# Fitting a minibinder to the helical face of a response regulator

The surface this binder covered was mostly one helix of a response regulator from Methylicorpusculum, together with a neighboring loop and the start of another helix. It offered a hydrophobic patch bordered by charged and polar side chains.

Target sequence: MTTPYEKQQTKISIASFNKPSIMTGYNAVNFRILLIEDEPAEANLVKMALRENKIQCQLHHVTDGLEALEFLRNGNSENAEFQSPDIILLDVNMPRMNGQEFLTEIKSDINLSYIPVIVFSSADSESEISTSYQLGAASHIIKPTDMAAFIDTFRIIDAYWFKLTRLPNKPYSDFVSIE

Starting minibinder, 71 residues: SSIAMDMLLDYITQPGYDPEEQGLEEQDPDLRLAYIRYLANDFGYSEDELNEMSSAEVAELAREMYLEANQ

Modelled complex:
Amino acid sequence: MTTPYEKQQTKISIASFNKPSIMTGYNAVNFRILLIEDEPAEANLVKMALRENKIQCQLHHVTDGLEALEFLRNGNSENAEFQSPDIILLDVNMPRMNGQEFLTEIKSDINLSYIPVIVFSSADSESEISTSYQLGAASHIIKPTDMAAFIDTFRIIDAYWFKLTRLPNKPYSDFVSIE
Amino acid sequence: SSIAMDMLLDYITQPGYDPEEQGLEEQDPDLRLAYIRYLANDFGYSEDELNEMSSAEVAELAREMYLEANQ
């Protein structure tokens, strides 16, 4: 069974979510994304999708799970200017520390387990999806192979994670009180 | 070449692509690395020689080779 998102991605009602608009003064809060992805082309697709949707965020890119843990743990312990990511976007198919190993490590760490991890994978395996949720992923998203669908995926991520939900340790953005 | 690289190159080589509205920063180190790997792996270019080219030159070469390979 194809996922509903892949089958319905071209020019569908998902584009009806609230669009970012500078004219309305919505965007007082910058979101921080940690991208864990070993392939530079994949990282650039993510950057393109964020830019196409005009998502106001800071993207930090690392290439394996060990680099990610080093970033998360060293910044938390001694750097007063360090700000934890608001979400982690994780590719599970990595050669040195696979994403399942990373997910296990981060969810067993009391100082880091609160950070939502979104698995973003090319694999469509039911067992891989089930394992992601069992290991504590907040969601598992299958990478589209169509550019329009890829861009729309990030519109939905923005709408749900950055505009609809409240994230831990993130100040509430007041769209009617602009400073 | 990977599916991701093909998606990226297909998007930025479309008629009507506007780098100022839709574009990636050619100076982005990840984008430069993606182009270099593409040229080296798919077309046999020397990474040492590519690393001495500007990011704009590498990007133009990658786009040209993609268009040639897909025609």

The target's L45, M48, M147, F150 and I151 formed the patch, with P40 and A41 toward one end and N44, K47, R51 and E52 along its edge. The binder's first helix lay across the patch, while its second helix, a loop and its third helix followed the edge.

All structures here were computed, and so was every verdict on whether binding rose, fell or held steady. Each variant was compared with the parent sequence, the best design up to that point. Edited residues always belong to the binder, and the residues they touch belong to the target.

## The polar edge and the ends of the patch

The first variant combined I12V, E25L, D28T and R37E. I12 had grazed M48, E25 had grazed R51, D28 had formed a salt bridge with K47, and R37 had rested on P40. The predicted effect was negative. L25 gained packing against M48 and R51, but T28 traded the salt bridge for a hydrogen bond to N44, and the binder's G23 lost its backbone hydrogen bond to R51. The new packing apparently did not cover those losses.

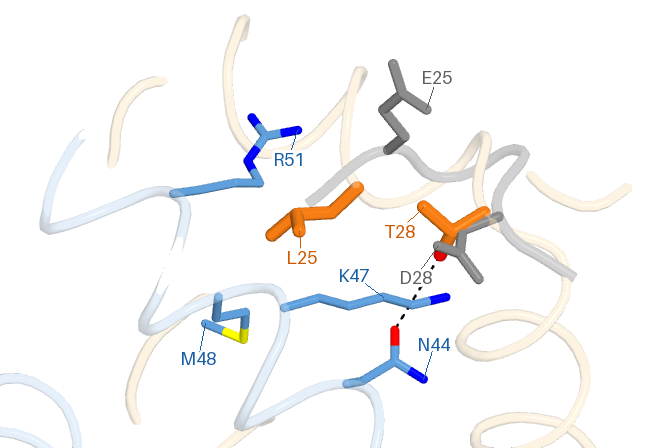
D28T and E25L beside the target's N44, K47, M48 and R51, with old side chains gray, new ones orange and target residues blue. These views use one predicted model apiece and draw its polar contacts as dashes; the text follows the consensus of the predictions, so the two can differ.

Next came A4L, I12E and A34L. A4 had sat against A41, E42 and L45, I12 near M48, and A34 against P40 and A41. This variant was far inferior by the score, and no reliable complex emerged. Both alanines lay close against the target helix, so leucines may have crowded it.

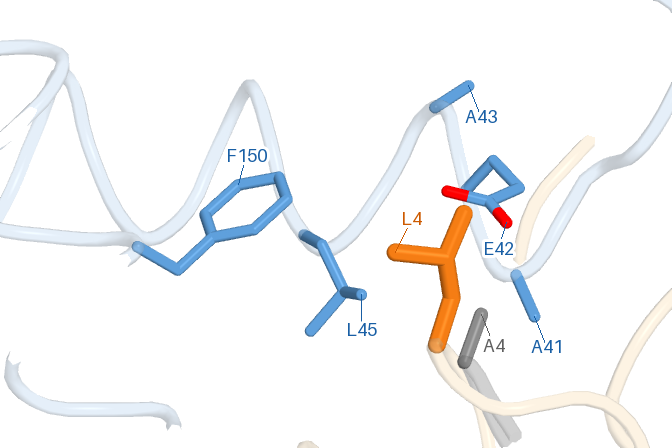
A4L, overlaid on the parent's pose, near the target's A41, E42 and L45.

L24K, D28E and L31D altered a leucine lying on K47 and M48, the aspartate paired with K47, and a leucine on N44. Together they were predicted to be harmful. D31 kept contact with N44 and added a backbone hydrogen bond, but K24 left the interface and E28 only brushed K47. A lysine may be unwelcome so near the target's positive K47 and R51.

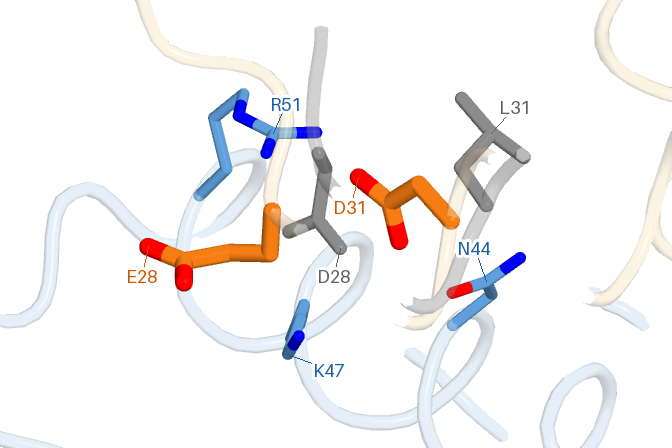
D28E and L31D with the target's N44, K47 and R51.

Another variant carried E25A, D30N and L31I. E25 had skimmed R51 and L31 had touched N44, while D30 had made a salt bridge to K47, a hydrogen bond to H61 and a backbone hydrogen bond to N44. The predicted effect was strongly negative, leaving no trustworthy pose. Asparagine keeps roughly the shape of aspartate without its charge, making the salt bridge a suspect.

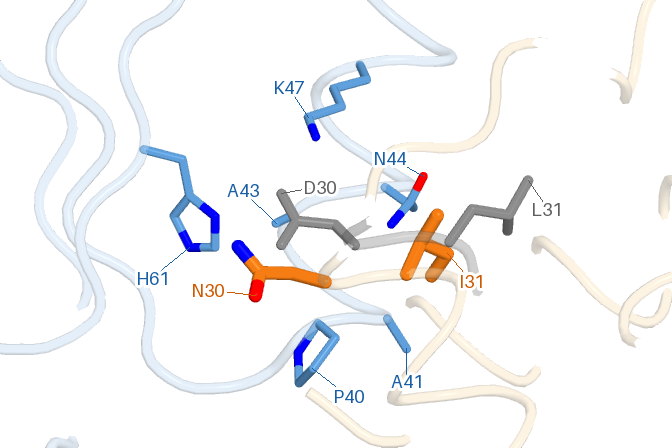
D30N and L31I, overlaid on the parent's pose, near the target's N44, K47 and H61.

## The first helix and its neighbors

A4W, Y11W and Q22F introduced aromatic rings. A4 had occupied its site by A41, E42 and L45, and Q22 had touched E52. Y11 had covered M48, E52, M147 and I151 while hydrogen bonding to E52. By the score, the variant was inferior. W4 reached farther, to K143 and T145, and hydrogen bonded to E42. W11 kept the tyrosine's packing partners but lost its hydrogen bond, which perhaps mattered more than the added surface.

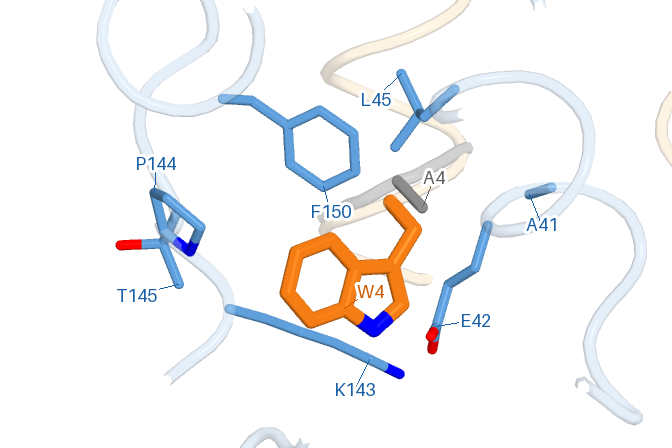
A4W among the target's A41, E42, L45, K143 and T145.

I3A, E25T and L31F changed residues that had touched T145, R51 (lightly) and N44, respectively. The set was predicted to be harmless, scoring about level, and the parent sequence stayed. A3 lost contact, while F31 spread over N44, K47 and M48. Elsewhere, the binder's L8 slipped off L45 and its L24 off M48, so gains and losses may have cancelled.

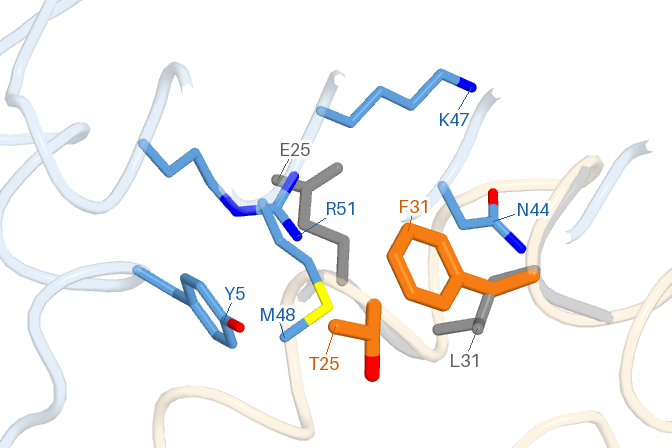
L31F and E25T, with the parent overlaid on the new pose, near the target's N44, K47, M48 and R51.

Y11I, D30Q and R37M replaced the tyrosine bonded to E52, the aspartate between K47 and H61, and the arginine on P40. The variant proved far inferior by the score and could not be placed with confidence. Isoleucine has no hydroxyl and glutamine no charge, so two polar anchors had probably gone at once.

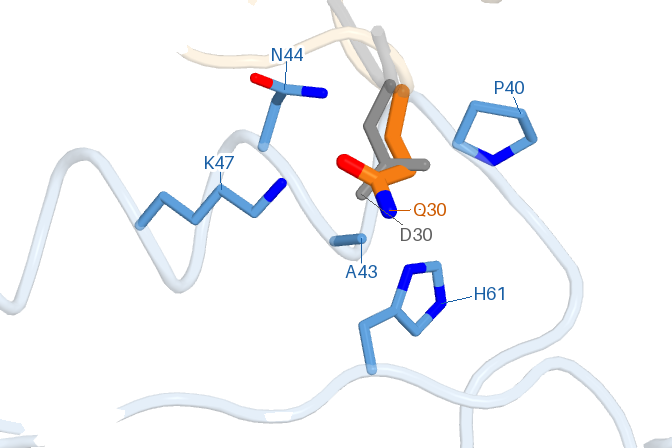
D30Q, overlaid on the parent's pose, near the target's N44, K47 and H61.

The following variant held L8R, L24F, D28E and L33Q. L8 had lain on L45 and M48, L24 on K47 and M48, D28 against K47, and L33 on P40. The predicted effect was negative. The binder shifted, with R8 hydrogen bonding to N44 and no longer covering L45. E28 kept the salt bridge, but F24 and Q33 made no lasting contact, which suggests that lost hydrophobic packing was the cost.

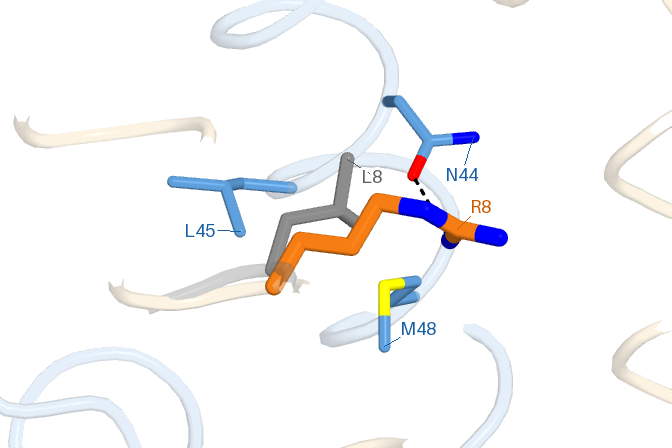
L8R, with the parent overlaid on the new pose, beside the target's N44, L45 and M48.

M5S, M7E, D30Q and L33F came together. M5 had touched A41, and M7 had nestled among L45, T145, D146, M147 and F150. D30 had held K47 and H61, and L33 had met P40. These edits were predicted to be very harmful, and no dependable pose remained. A glutamate would be costly to bury in the methionine's largely oily pocket, although losing D30 could also explain the result.

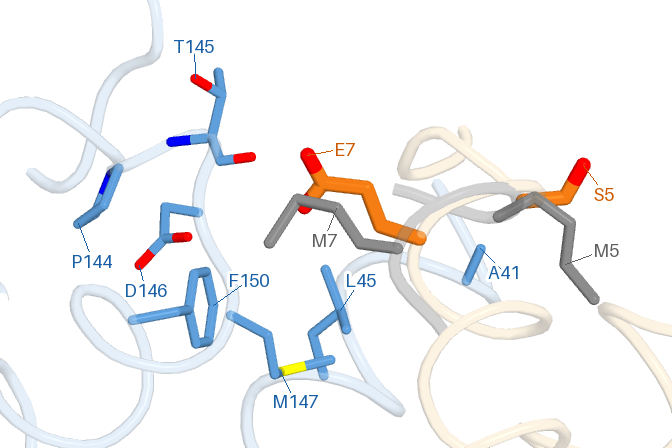
M7E and M5S, overlaid on the parent's pose, near the target's A41, L45, M147 and F150.

I3Q, A4F, Y11L and G23K affected the contact with T145, the alanine against the target helix, the tyrosine by E52, and the glycine whose backbone bonded to R51. The result was inferior by the score. Q3 still touched T145, and F4 reached K143 and T145 but left A41. L11 kept only M147, and K23 lost contact. The binder's E21 gained a salt bridge to R51, apparently too little to compensate.

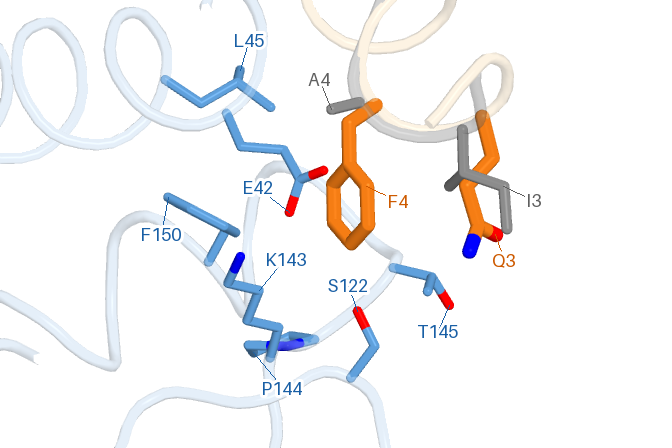
A4F and I3Q near the target's E42, L45, K143 and T145.

## Along the main target helix

One variant joined A4L, G23I, E25D and A34V. Both alanines had touched A41, with A4 also on E42 and L45 and A34 on P40, while G23 and E25 had met R51. The predicted effect was strongly negative. I23 kept the backbone bond and packed on M48, R51 and E52, but L4 retained only L45, V34 lost contact, and D25 merely grazed N44. The binder's D30 also lost H61. Larger side chains at the alanine sites may have pried this end away.

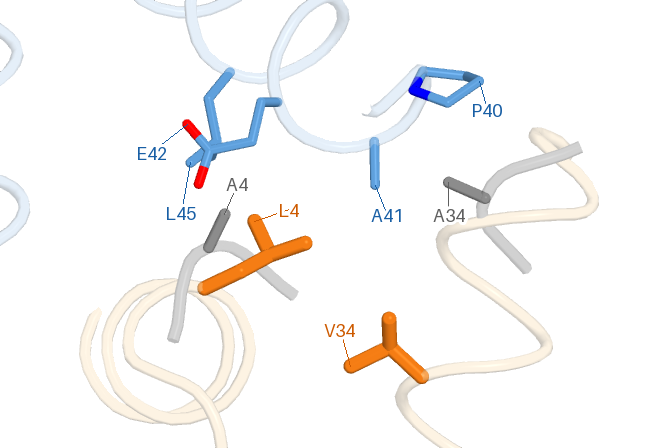
A4L and A34V by the target's P40, A41, E42 and L45.

L8F, Y11L, L24K and L31I changed three residues that had shared M48, along with the leucine on N44. They were predicted to be harmful. I31 stayed on N44, but F8 exchanged L45 for N44, L11 lost E52 and I151, and K24 came away. The binder's Y17 and E21 formed new bonds to R51, yet thinner coverage of the patch seemed to outweigh them.

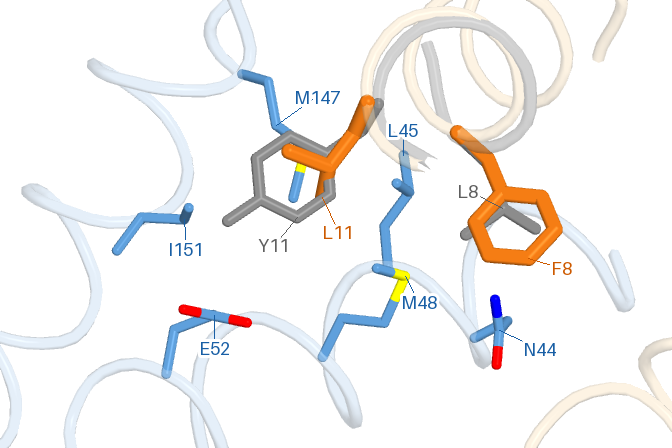
Y11L and L8F facing the target's N44, L45, M48, E52, M147 and I151.

In the next set, I3R, M5I, R37Q and M65R, the first three old residues had touched T145, A41 and P40, while M65 had made no lasting contact. This variant was superior by the score and became the parent sequence. R3 stayed on T145, I5 and Q37 only brushed their partners, and R65 remained off the interface. The binder's S2 gained a hydrogen bond to E39, and its E25 packed on R51. These modest changes did not clearly explain the gain.

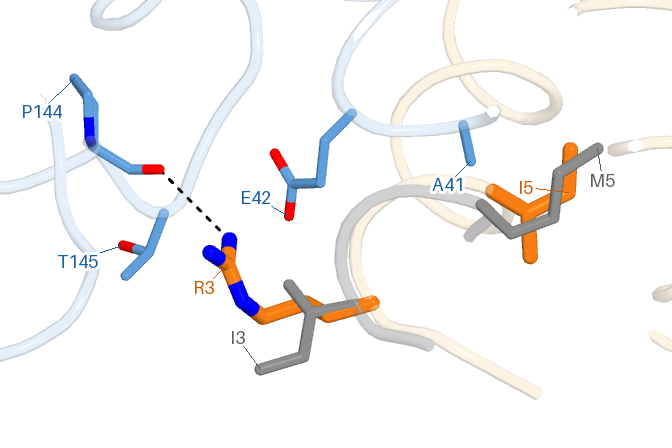
I3R and M5I near the target's A41, E42 and T145.

On that new background came D10R, Y11E, E21D and Q22S. Of the old residues, only Y11 had held steady contacts in this parent, with M48, E52, M147 and I151. The predicted effect was negative. E11 kept just M147, and the other three stayed off the target. The tyrosine was the likeliest loss, since glutamate offers little hydrophobic surface and shares the charge of the target's E52.

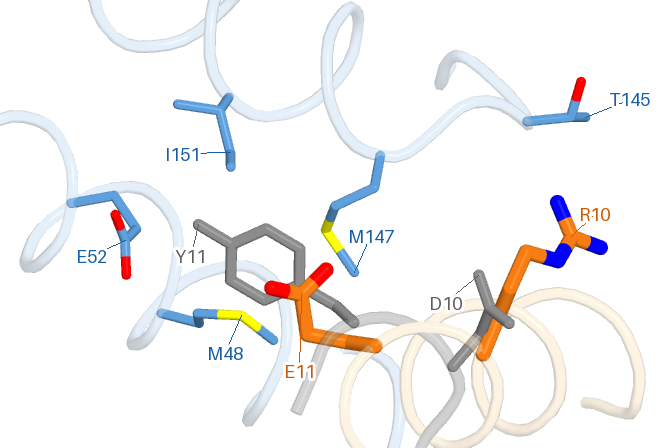
Y11E and D10R with the target's M48, E52, M147 and I151.

L8I, E25R and Q37I followed. In this parent, L8 had touched N44, L45 and M48, E25 had formed a salt bridge with R51, and Q37 had skimmed P40. The edits were predicted to be helpful, and all three entered the parent sequence. I8 added A41 to its partners, I37 settled on P40, and R25 hydrogen bonded to N44 while lying on M48. The binder's E21 took over the R51 salt bridge, and its D28 also bonded to N44. Better packing and a richer polar network may both have contributed.

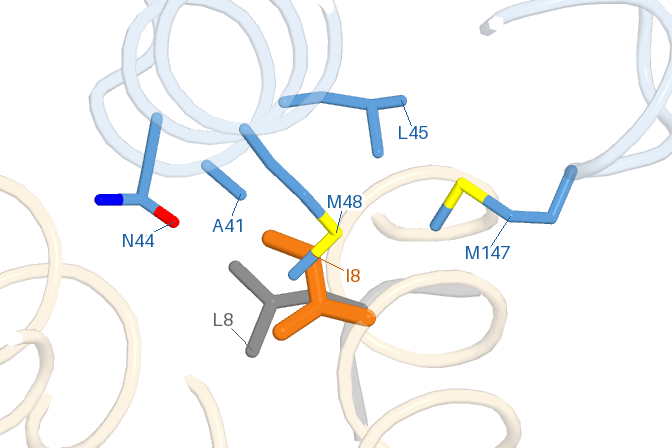
L8I against the target's A41, N44, L45 and M48.

## The patch and the region around the target's K47

I5F, M7V, Y11N and D28Q altered a light contact with A41, the methionine by L45 and F150, the tyrosine by M48 and E52, and the aspartate bonded to N44 and K47. The variant was far inferior by the score, with no credible complex. Valine and asparagine were probably too short to cover the patch, and glutamine could not form a salt bridge.

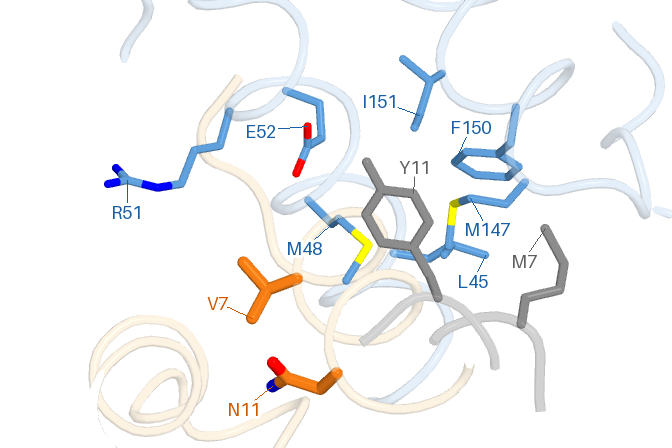
M7V and Y11N, overlaid on the parent's pose, near the target's L45, M48, E52, M147 and F150.

Y11R, L24F, D28G and D30I replaced the same tyrosine, a leucine that now only grazed R51, and both aspartates paired with K47. The prediction was that they were very harmful, and the binder's position became uncertain. Stripping the target's lysine of both acidic partners was one plausible cause, and placing a charge on the patch was another.

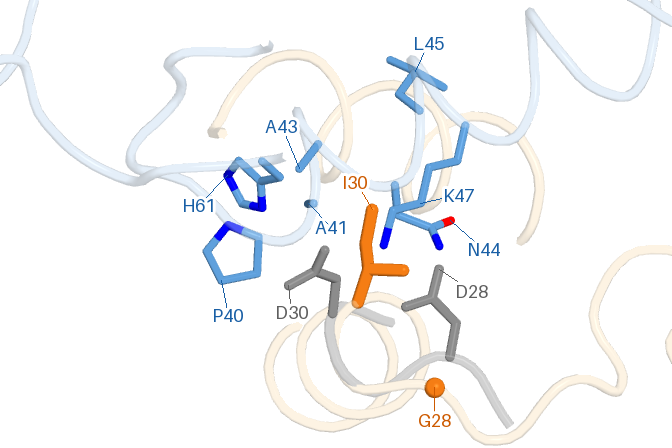
D30I and D28G, overlaid on the parent's pose, near the target's N44, K47 and H61.

R3G, Y11F and D30V changed an arginine brushing T145, the tyrosine bonded to E52, and the aspartate touching P40, K47 and H61. Their predicted effect was strongly negative, again without a reliable pose. Phenylalanine keeps the ring but lacks the hydroxyl, and valine has no polar group, so the side-chain bonds to E52, K47 and H61 from these positions could not have survived.

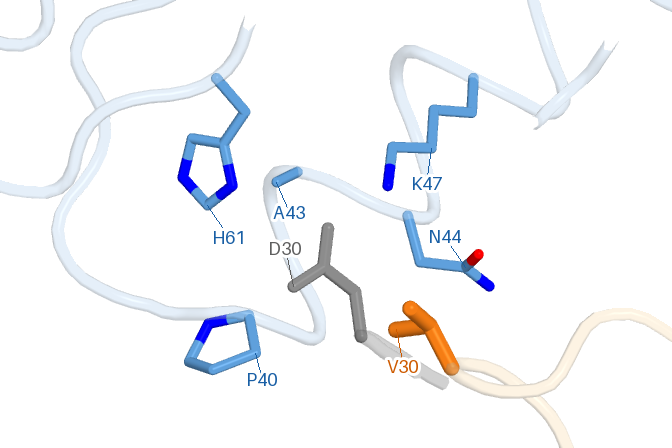
D30V near the target's P40, N44, K47 and H61.

## The interface as a whole

The best design carried I3R, M5I, L8I, E25R, R37I (by way of glutamine) and M65R. It was far superior to the start by the score, and its interface was predicted with confidence.

Final sequence: SSRAIDMILDYITQPGYDPEEQGLREQDPDLRLAYIIYLANDFGYSEDELNEMSSAEVAELARERYLEANQ

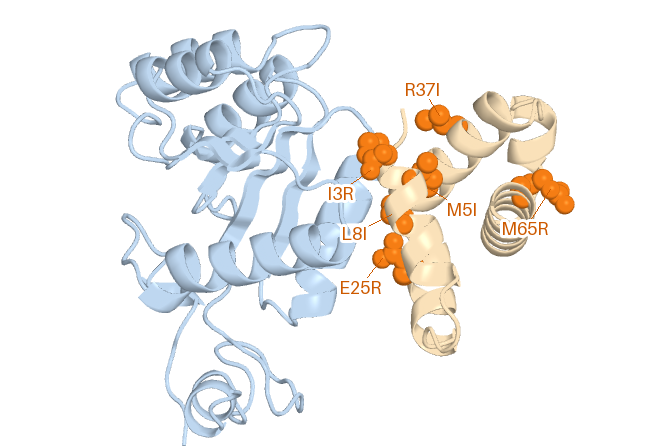
The final complex, with the target pale blue, the binder pale orange and the side chains that differ from the start as orange spheres.

Because edits always came in groups, the lessons for single positions are inferences. On the target's hydrophobic patch, the predictions favored a long, flexible methionine at binder position 7, an aliphatic residue such as isoleucine at 8, and tyrosine at 11, whose ring covered M48, M147 and I151 while it hydrogen bonded to E52. Near the target's P40 and A41, they favored small alanines at 4 and 34, with hydrophobic L33 and I37 alongside.

Along the polar edge, the predictions favored aspartates at 28 and 30 for the target's K47, glutamate at 21 for R51, and arginine at 25 for N44. Every variant that replaced D30 lost its reliable pose, and every variant that replaced Y11 scored lower. The changes to avoid, by these predictions, were neutralizing the two aspartates, enlarging the two alanines, and putting charged or shortened side chains on the hydrophobic patch.